Side-chain variants of a minibinder against a DUF4440 protein

The binder covers one face of a helix, along with the neighbouring loops, on a DUF4440 domain-containing protein from Sphingomonadales. Small and nonpolar side chains lie in the middle of this surface, with charged ones around the rim. The 72-residue binder meets it with its first and third helices. All structures and outcomes here are computed predictions, and no binding has been measured.

Target sequence: MGYTGPAEDRLAIRELIEAYADAVTRRDAEDWVACWAEDARWEMPDYPEFPPQTGRENIVNLWVSAMAQYPGIMFQAWPGAIEVEGDRAKVRCWTAEVYDQDGDTVRDRGAYEDECVKVDGRWLFSKRSFRNIHKQKQPRGA

Starting binder: SLEEELEDVYAKMWKTVRQLREAEDPEEKEEKIRELERLYAEAKRIAEATGSKRYQNRVEQAFSILLPIRLQ

Folding the sequences together gives this model.
Amino acid sequence: MGYTGPAEDRLAIRELIEAYADAVTRRDAEDWVACWAEDARWEMPDYPEFPPQTGRENIVNLWVSAMAQYPGIMFQAWPGAIEVEGDRAKVRCWTAEVYDQDGDTVRDRGAYEDECVKVDGRWLFSKRSFRNIHKQKQPRGA
Amino acid sequence: SLEEELEDVYAKMWKTVRQLREAEDPEEKEEKIRELERLYAEAKRIAEATGSKRYQNRVEQAFSILLPIRLQ
């Protein structure tokens, strides 16, 4: 049982997740930062080189530098659970991404645990915490 | 372009960070730290040439989280 709260809010949150993934795939900083609340928090506990970031400006600045690694990235995401309570929501989001790095094709599978807030009629991420599930590397062209 | 040059520096920086994370030899770690310092200086020069405070702030943010020691 994983989808609770008004259908309109759940649809908007699905679209937020898809907009995020589209922005990552295009490596578009403006569209990507638009997904985040002003005082949001972004965490990747499995990657110690990415300490937690607080604030939209810090988040996008780190992200832009990191995206230089992934010129051909394809990023997919979908919610496995959306629980809306008023102007707040919790999401369990599954991710899959593919990119080239150091001569390999890399396929990452992961999960985001998300908190969302509705601000001025729009849903935004207030917290995203990423966990790596599996990383697969294969020499490019194999 | 200056933006493409900066993107190249960021890619080298993250590759160096991955190498530093995997290094076990103290001499190799020190070599990677020196490379990050060189890349920071290059990134600052490129960002300053853009005239953009945004690009300058991005360089400072990106490197501040990756270098163990930041000069003031």

Each mutant is made from, and compared with, the parent sequence, meaning the best design so far. Swapped residues always belong to the binder, and the partners they touch to the target.

(1) The first mutant changes Tyr10 to Phe, Arg58 to Val and Ile69 to Leu. Tyr10 rests on target Ser65, Arg58 hydrogen-bonds to Asn61 and touches Val64, and Ile69 has no steady partner. Placed in the parent sequence, these swaps leave predicted binding about where it was, and none is kept. Phe10 retains Ser65, while Val58 trades the hydrogen bond for added packing against that serine.

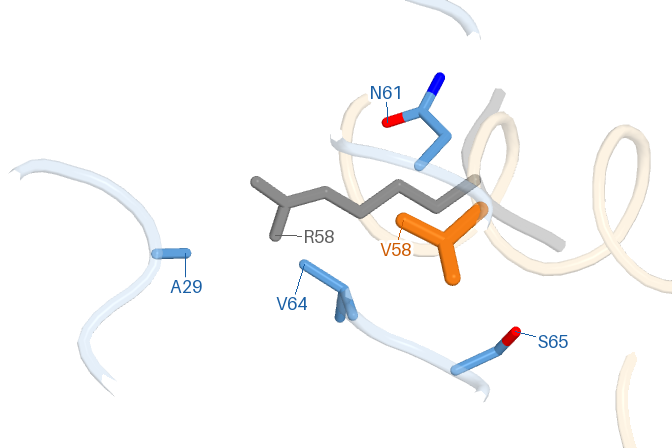
Arg58 (gray) to Val (orange), with target Ala29, Asn61, Val64 and Ser65 in blue. Throughout, dashed lines are the polar contacts of just the one model drawn; the text goes by what most predictions agree on, which may be fewer bonds.

(2) Tyr10 to Phe and Arg58 to Val now accompany Arg21 to Met, which removes a salt bridge to target Glu49. For this mutant, predicted binding improves, and it becomes the parent sequence. Met21 lies against Pro48 and Glu49, where a flexible nonpolar chain may suit the proline ring, although this swap is not tested alone.

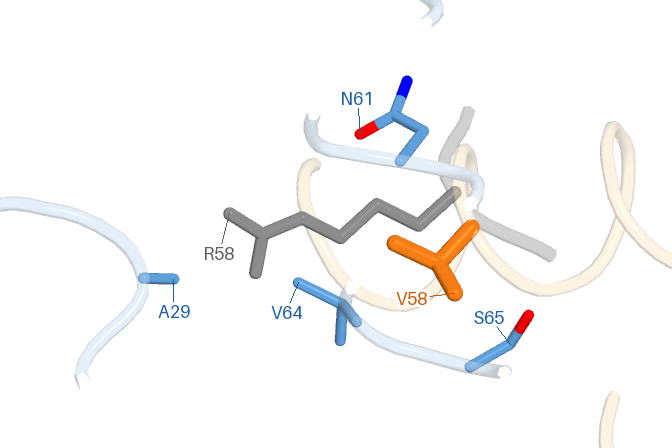
Arg58 to Val, with target Ala29, Asn61, Val64 and Ser65.

(3) Glu7 to Leu, Val17 to Ala and Arg18 to Tyr replace residues that, respectively, pair with target Arg27, graze Glu49 and hydrogen-bond to Gln69. The combination appears to impair modelled binding and is dropped. Leu7 touches Ala68, Ala17 has no steady partner, and Tyr18 bonds to Glu49 instead. Losing the two original polar links may be the cost.

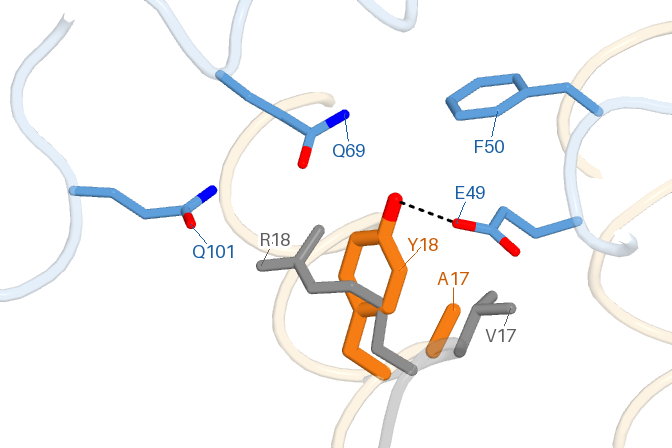
Arg18 to Tyr and Val17 to Ala, with target Glu49, Phe50, Gln69 and Gln101.

(4) Ile69 to Leu is made alone, at a position without steady target contact. With this swap, the parent sequence is expected to be roughly matched as a binder, so it stays. Leu69 finds no partner either. Its neutrality suggests that Met21 is what separates the first two mutants.

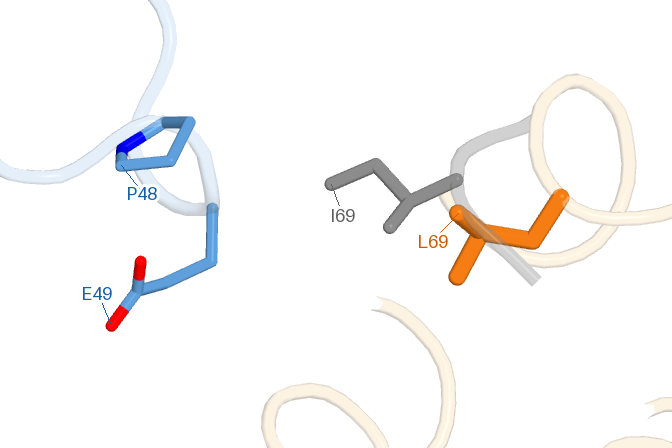
Ile69 to Leu, with target Pro48 and Glu49.

(5) Phe10 to Thr, Arg18 to Asn and Ile69 to Arg alter the ring on target Ser65, the hydrogen-bond partner of Gln69 and an unengaged position. In the parent sequence, they shift predicted binding sharply downward and are discarded. Thr10 touches Ser65 and Ala68, Asn18 only brushes Glu49 and Gln69, and Arg69 remains unengaged. Lost bulk at position 10 and lost reach at 18 may both contribute.

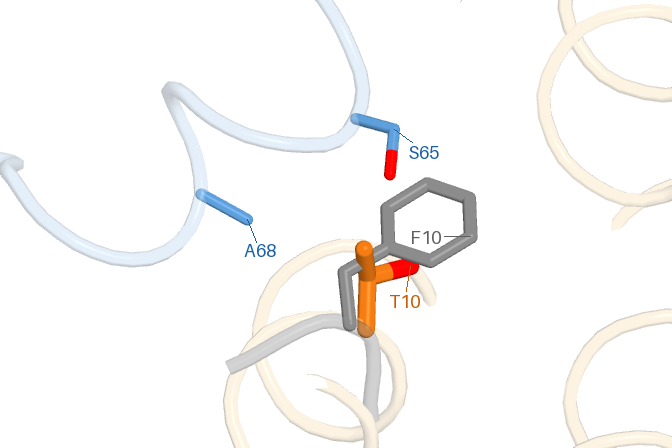
Phe10 to Thr, with target Ser65 and Ala68.

(6) Arg18 to Ala comes with Asn57 to His and Gln61 to Ile. Arg18 bonds to target Gln69, and Asn57 grazes target Asn61. Binder Gln61 rests on that asparagine and hydrogen-bonds to Gln53 and the backbone of Asn58 and Leu62. For this mutant, predicted binding deteriorates greatly, and the parent stands. The binder can no longer be placed reliably, perhaps because neither Ala nor Ile can form side-chain hydrogen bonds.

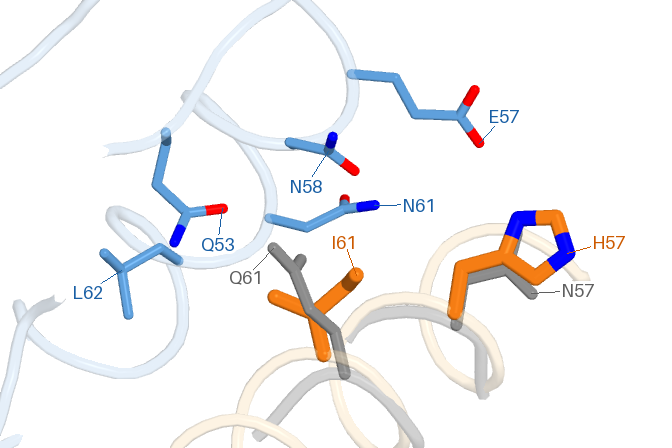
Gln61 to Ile and Asn57 to His, with target Gln53, Glu57, Asn58, Asn61 and Leu62.

(7) Phe10 to Thr, on its own, replaces the ring lying on target Ser65. The swap appears to impair computed binding and is not kept. Thr10 touches both Ser65 and Ala68, so having more neighbours is no guarantee of a better fit. A small polar side chain probably covers this spot less well than a broad ring.

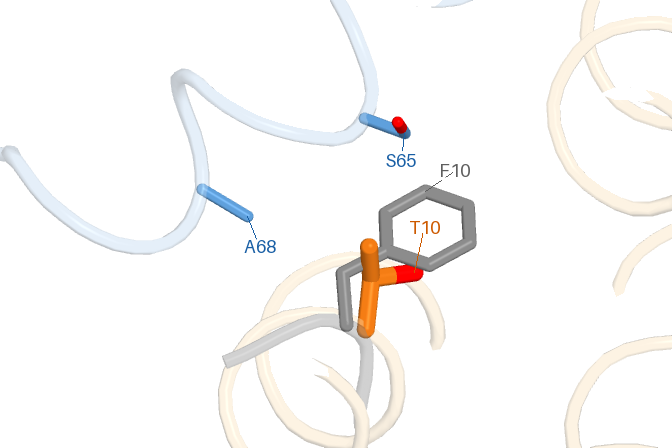
Phe10 to Thr, beside target Ser65 and Ala68.

(8) Trp14 to Ile is combined with Arg54 to Ile and Asn57 to Leu. Trp14 sits among target Glu49, Phe50, Leu62, Ala66 and Gln69 and hydrogen-bonds to Ser65, while the other two only skim the area around Asn61. With these swaps made, the parent sequence is expected to be by far the better binder, and it is retained. No reliable binding arrangement emerges. Loss of the tryptophan is the likeliest cause, though it is not isolated.

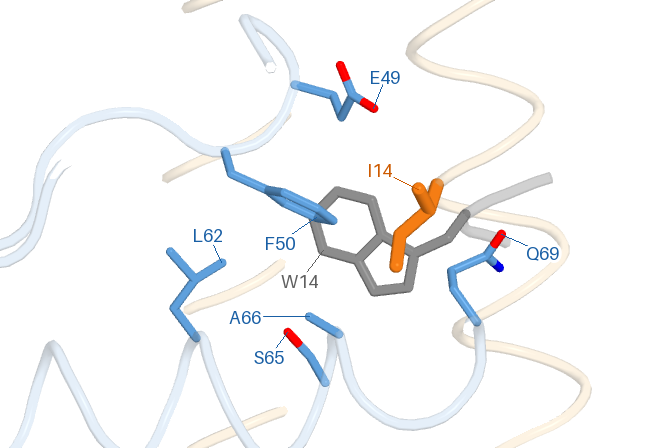
Trp14 to Ile, with target Glu49, Phe50, Leu62, Ser65, Ala66 and Gln69.

(9) Phe10 to His exchanges the ring on target Ser65 for another aromatic ring. Placed in the parent sequence, it shifts predicted binding very unfavorably and is rejected. His10 still touches Ser65, so the contacts do not explain the drop. Histidine is smaller and more polar, which suggests that aromaticity alone is insufficient.

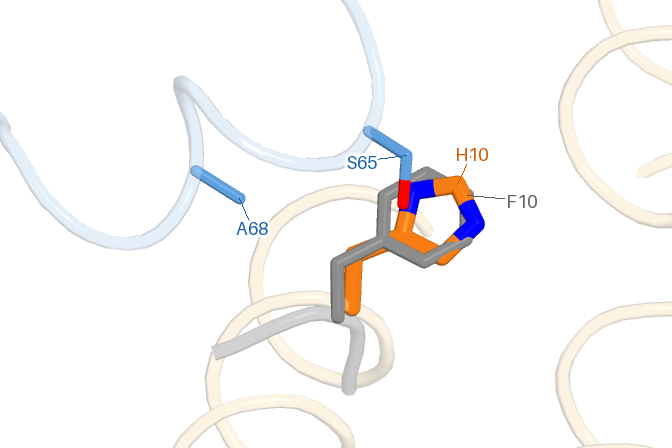
Phe10 to His, with target Ser65 and Ala68.

(10) Ile65 to Phe enlarges a side chain that just reaches target Glu49. For this mutant, predicted binding persists about unchanged, and the parent stays. Phe65 makes no lasting contact, so its extra bulk seems to go unused.

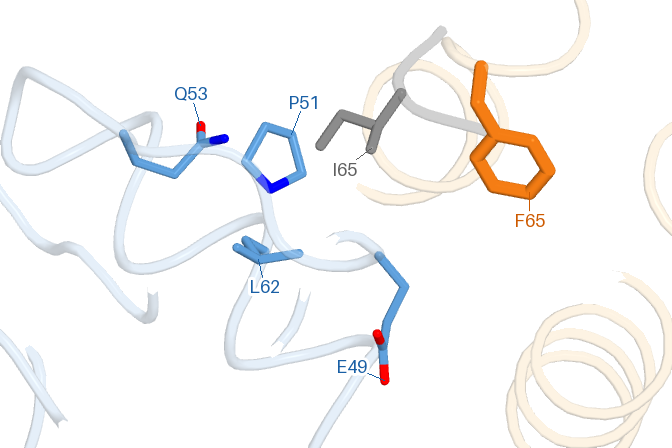
Ile65 to Phe, with target Glu49, Pro51, Gln53 and Leu62.

(11) Val17 to Gly removes a side chain in glancing contact with target Glu49. The swap appears to improve modelled binding and is carried forward. Gly17 has no steady partner, but binder Trp14 now presses on Ser65, and Arg54 gains a salt bridge to Glu57 and a hydrogen bond to Asn61. Glycine usually destabilizes helices, yet here the freed space may let the binder settle more closely.

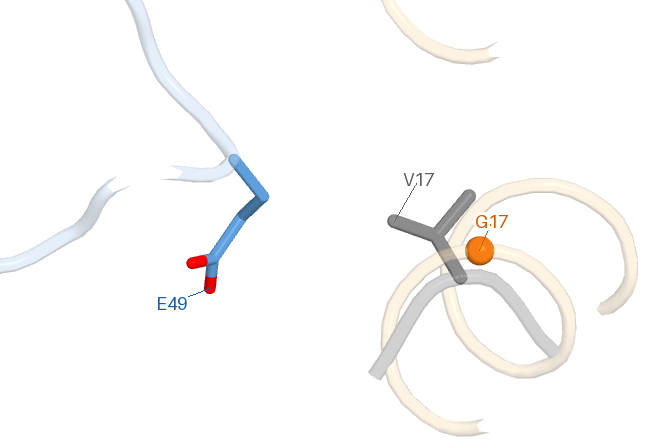
Val17 to Gly, with target Glu49.

(12) Arg18 to Leu replaces a residue that, in this parent, hydrogen-bonds to target Gln69, touches Gln101 and forms a salt bridge with Asp102. The swap shifts predicted binding steeply downward and is discarded. Leu18 has no steady partner, the binder moves, and its Lys15 and Met21 lose Asp102 and Pro48, respectively. This polar edge seems to need arginine's reach and charge, consistent with the Tyr, Asn and Ala mutants.

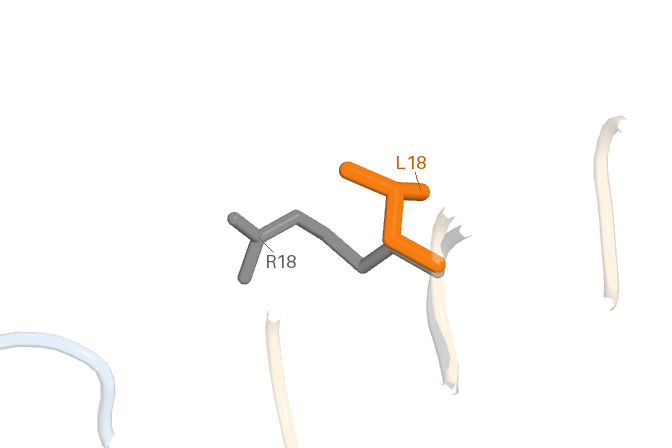
Arg18 to Leu, with the old binder laid onto the new pose and no target residue close enough to draw.

(13) Pro68 to Ala alters a position in the binder's third helix without steady target contact. For this mutant, predicted binding improves greatly, and it becomes the parent sequence. The alanine is equally unengaged, and Arg54 loses its links to Glu57 and Asn61, so contacts do not account for the gain. Proline lacks the backbone hydrogen that helical bonding requires, and alanine plausibly steadies the helix.

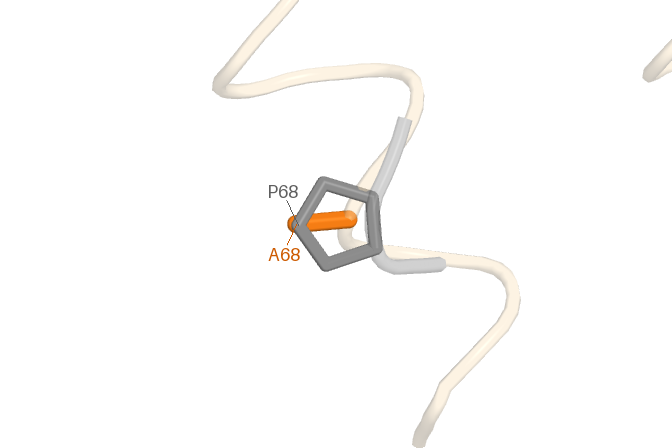
Pro68 to Ala, with no target residue close enough to draw.

(14) Glu7 to Asp, Gln61 to Lys and Ile69 to Leu come together. Glu7 pairs with target Arg27 and touches Ala68, Gln61 bonds to Gln53 and the backbone of Asn58 and Leu62, and Ile69 now grazes Glu49. The set appears to improve computed binding and is adopted. Asp7 keeps both partners, Lys61 hydrogen-bonds to Gln53 and Asn58, Leu69 rests on Glu49, and binder Ile65 gains Leu62. Closer packing along the third helix may help, but no single swap can be credited.

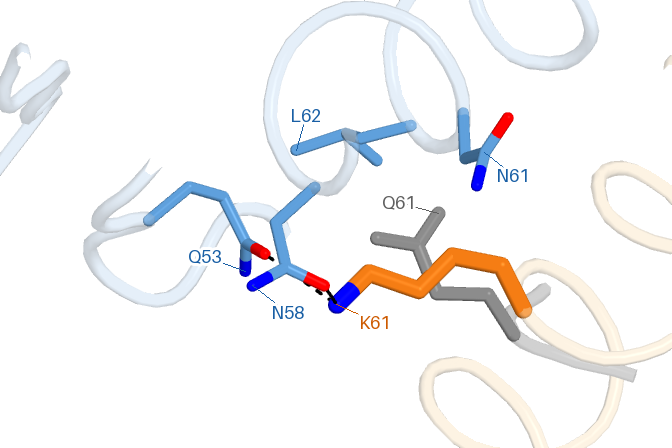
Gln61 to Lys, with target Gln53, Asn58, Asn61 and Leu62.

(15) Phe10 to Thr removes the ring on target Ser65 in this newer background. If the swap is made, the parent sequence is expected to be much the better binder, so it remains. Thr10 again touches Ser65 and Ala68, and the intervening swaps apparently cannot compensate for the missing ring.

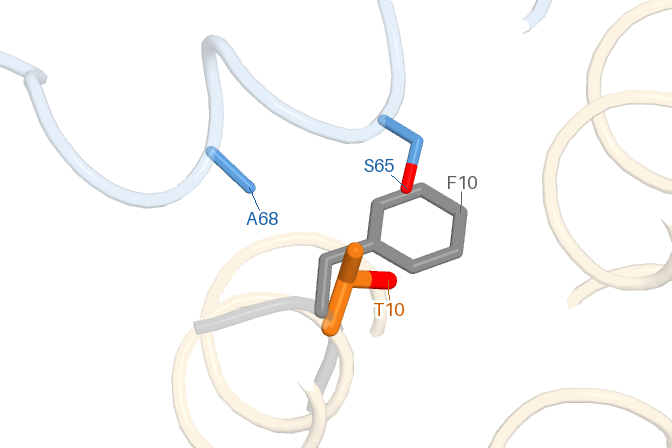
Phe10 to Thr, near target Ser65 and Ala68.

(16) Phe10 to Ser puts a still smaller residue at the contact with target Ser65. In the parent sequence, it shifts predicted binding unfavorably and is dropped. Ser10 scarcely reaches Ser65 and Ala68. Like Thr and His, it probably offers too little nonpolar surface, although the penalty does not simply follow size.

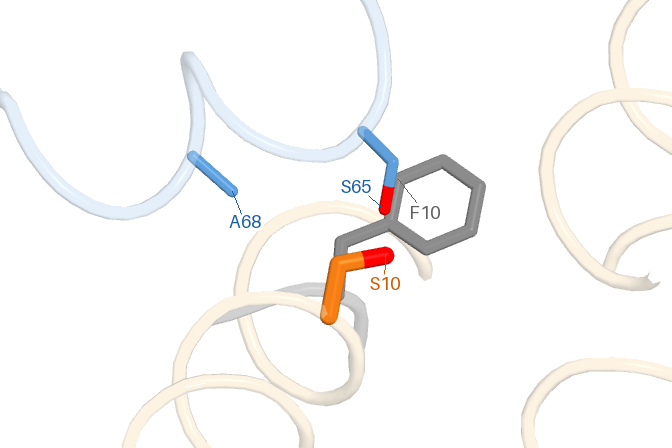
Phe10 to Ser, with target Ser65 and Ala68.

(17) Lys15 to His, Arg54 to Phe and Lys61 to Thr replace three positive side chains. Lys15 pairs with target Asp102 and Arg54 now with Glu30, while Lys61 bonds to Gln53 and Asn58. For this mutant, predicted binding stays about the same, and the parent is kept. His15 has no steady partner, Phe54 lies on Val60 and Val64, and Thr61 touches Asn61. New nonpolar packing may offset the lost polar links.

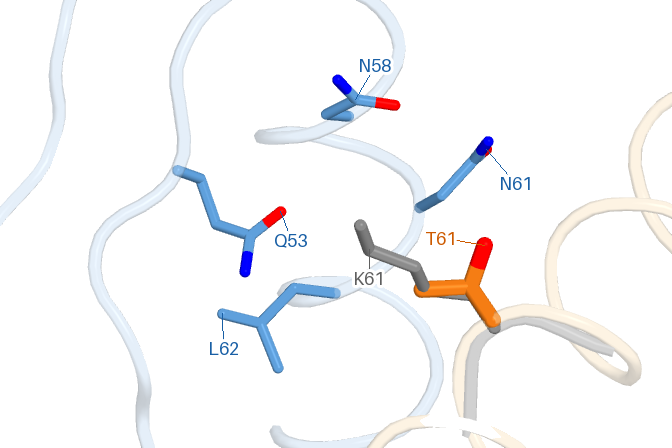
Lys61 to Thr, with target Gln53, Asn58, Asn61 and Leu62.

The best design overall is mutant 14, which has a confidently modelled interface and is predicted to bind far better than the start. It differs from the start by Asp7, Phe10, Gly17, Met21, Val58, Lys61, Ala68 and Leu69.

Final binder: SLEEELDDVFAKMWKTGRQLMEAEDPEEKEEKIRELERLYAEAKRIAEATGSKRYQNVVEKAFSILLALRLQ

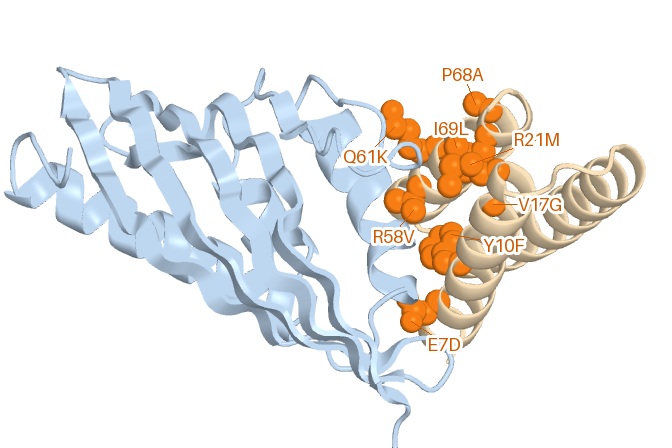
The final complex, with the target pale blue, the binder pale orange and side chains that differ from the start as orange spheres.

Against this target, the predictions favor an interface centred on the binder's first helix. Trp14 spans the target's helix and adjacent loop, a large nonpolar ring at position 10 covers Ser65, and the long, positive Arg18 reaches Gln69. With less certainty, because the swaps come in groups, they favor an acid at position 7 facing target Arg27, methionine at 21 beside Pro48, valine at 58 against Val64 and a polar residue at 61 near Gln53 and Asn58.

Outside the direct contacts, the predictions favor glycine at binder position 17 and alanine at 68, while positions 65 and 69 tolerate the nonpolar alternatives tried. They argue against smaller polar residues at 10, replacement of Arg18, proline at 68 and, on the evidence of one combined mutant, removal of Trp14.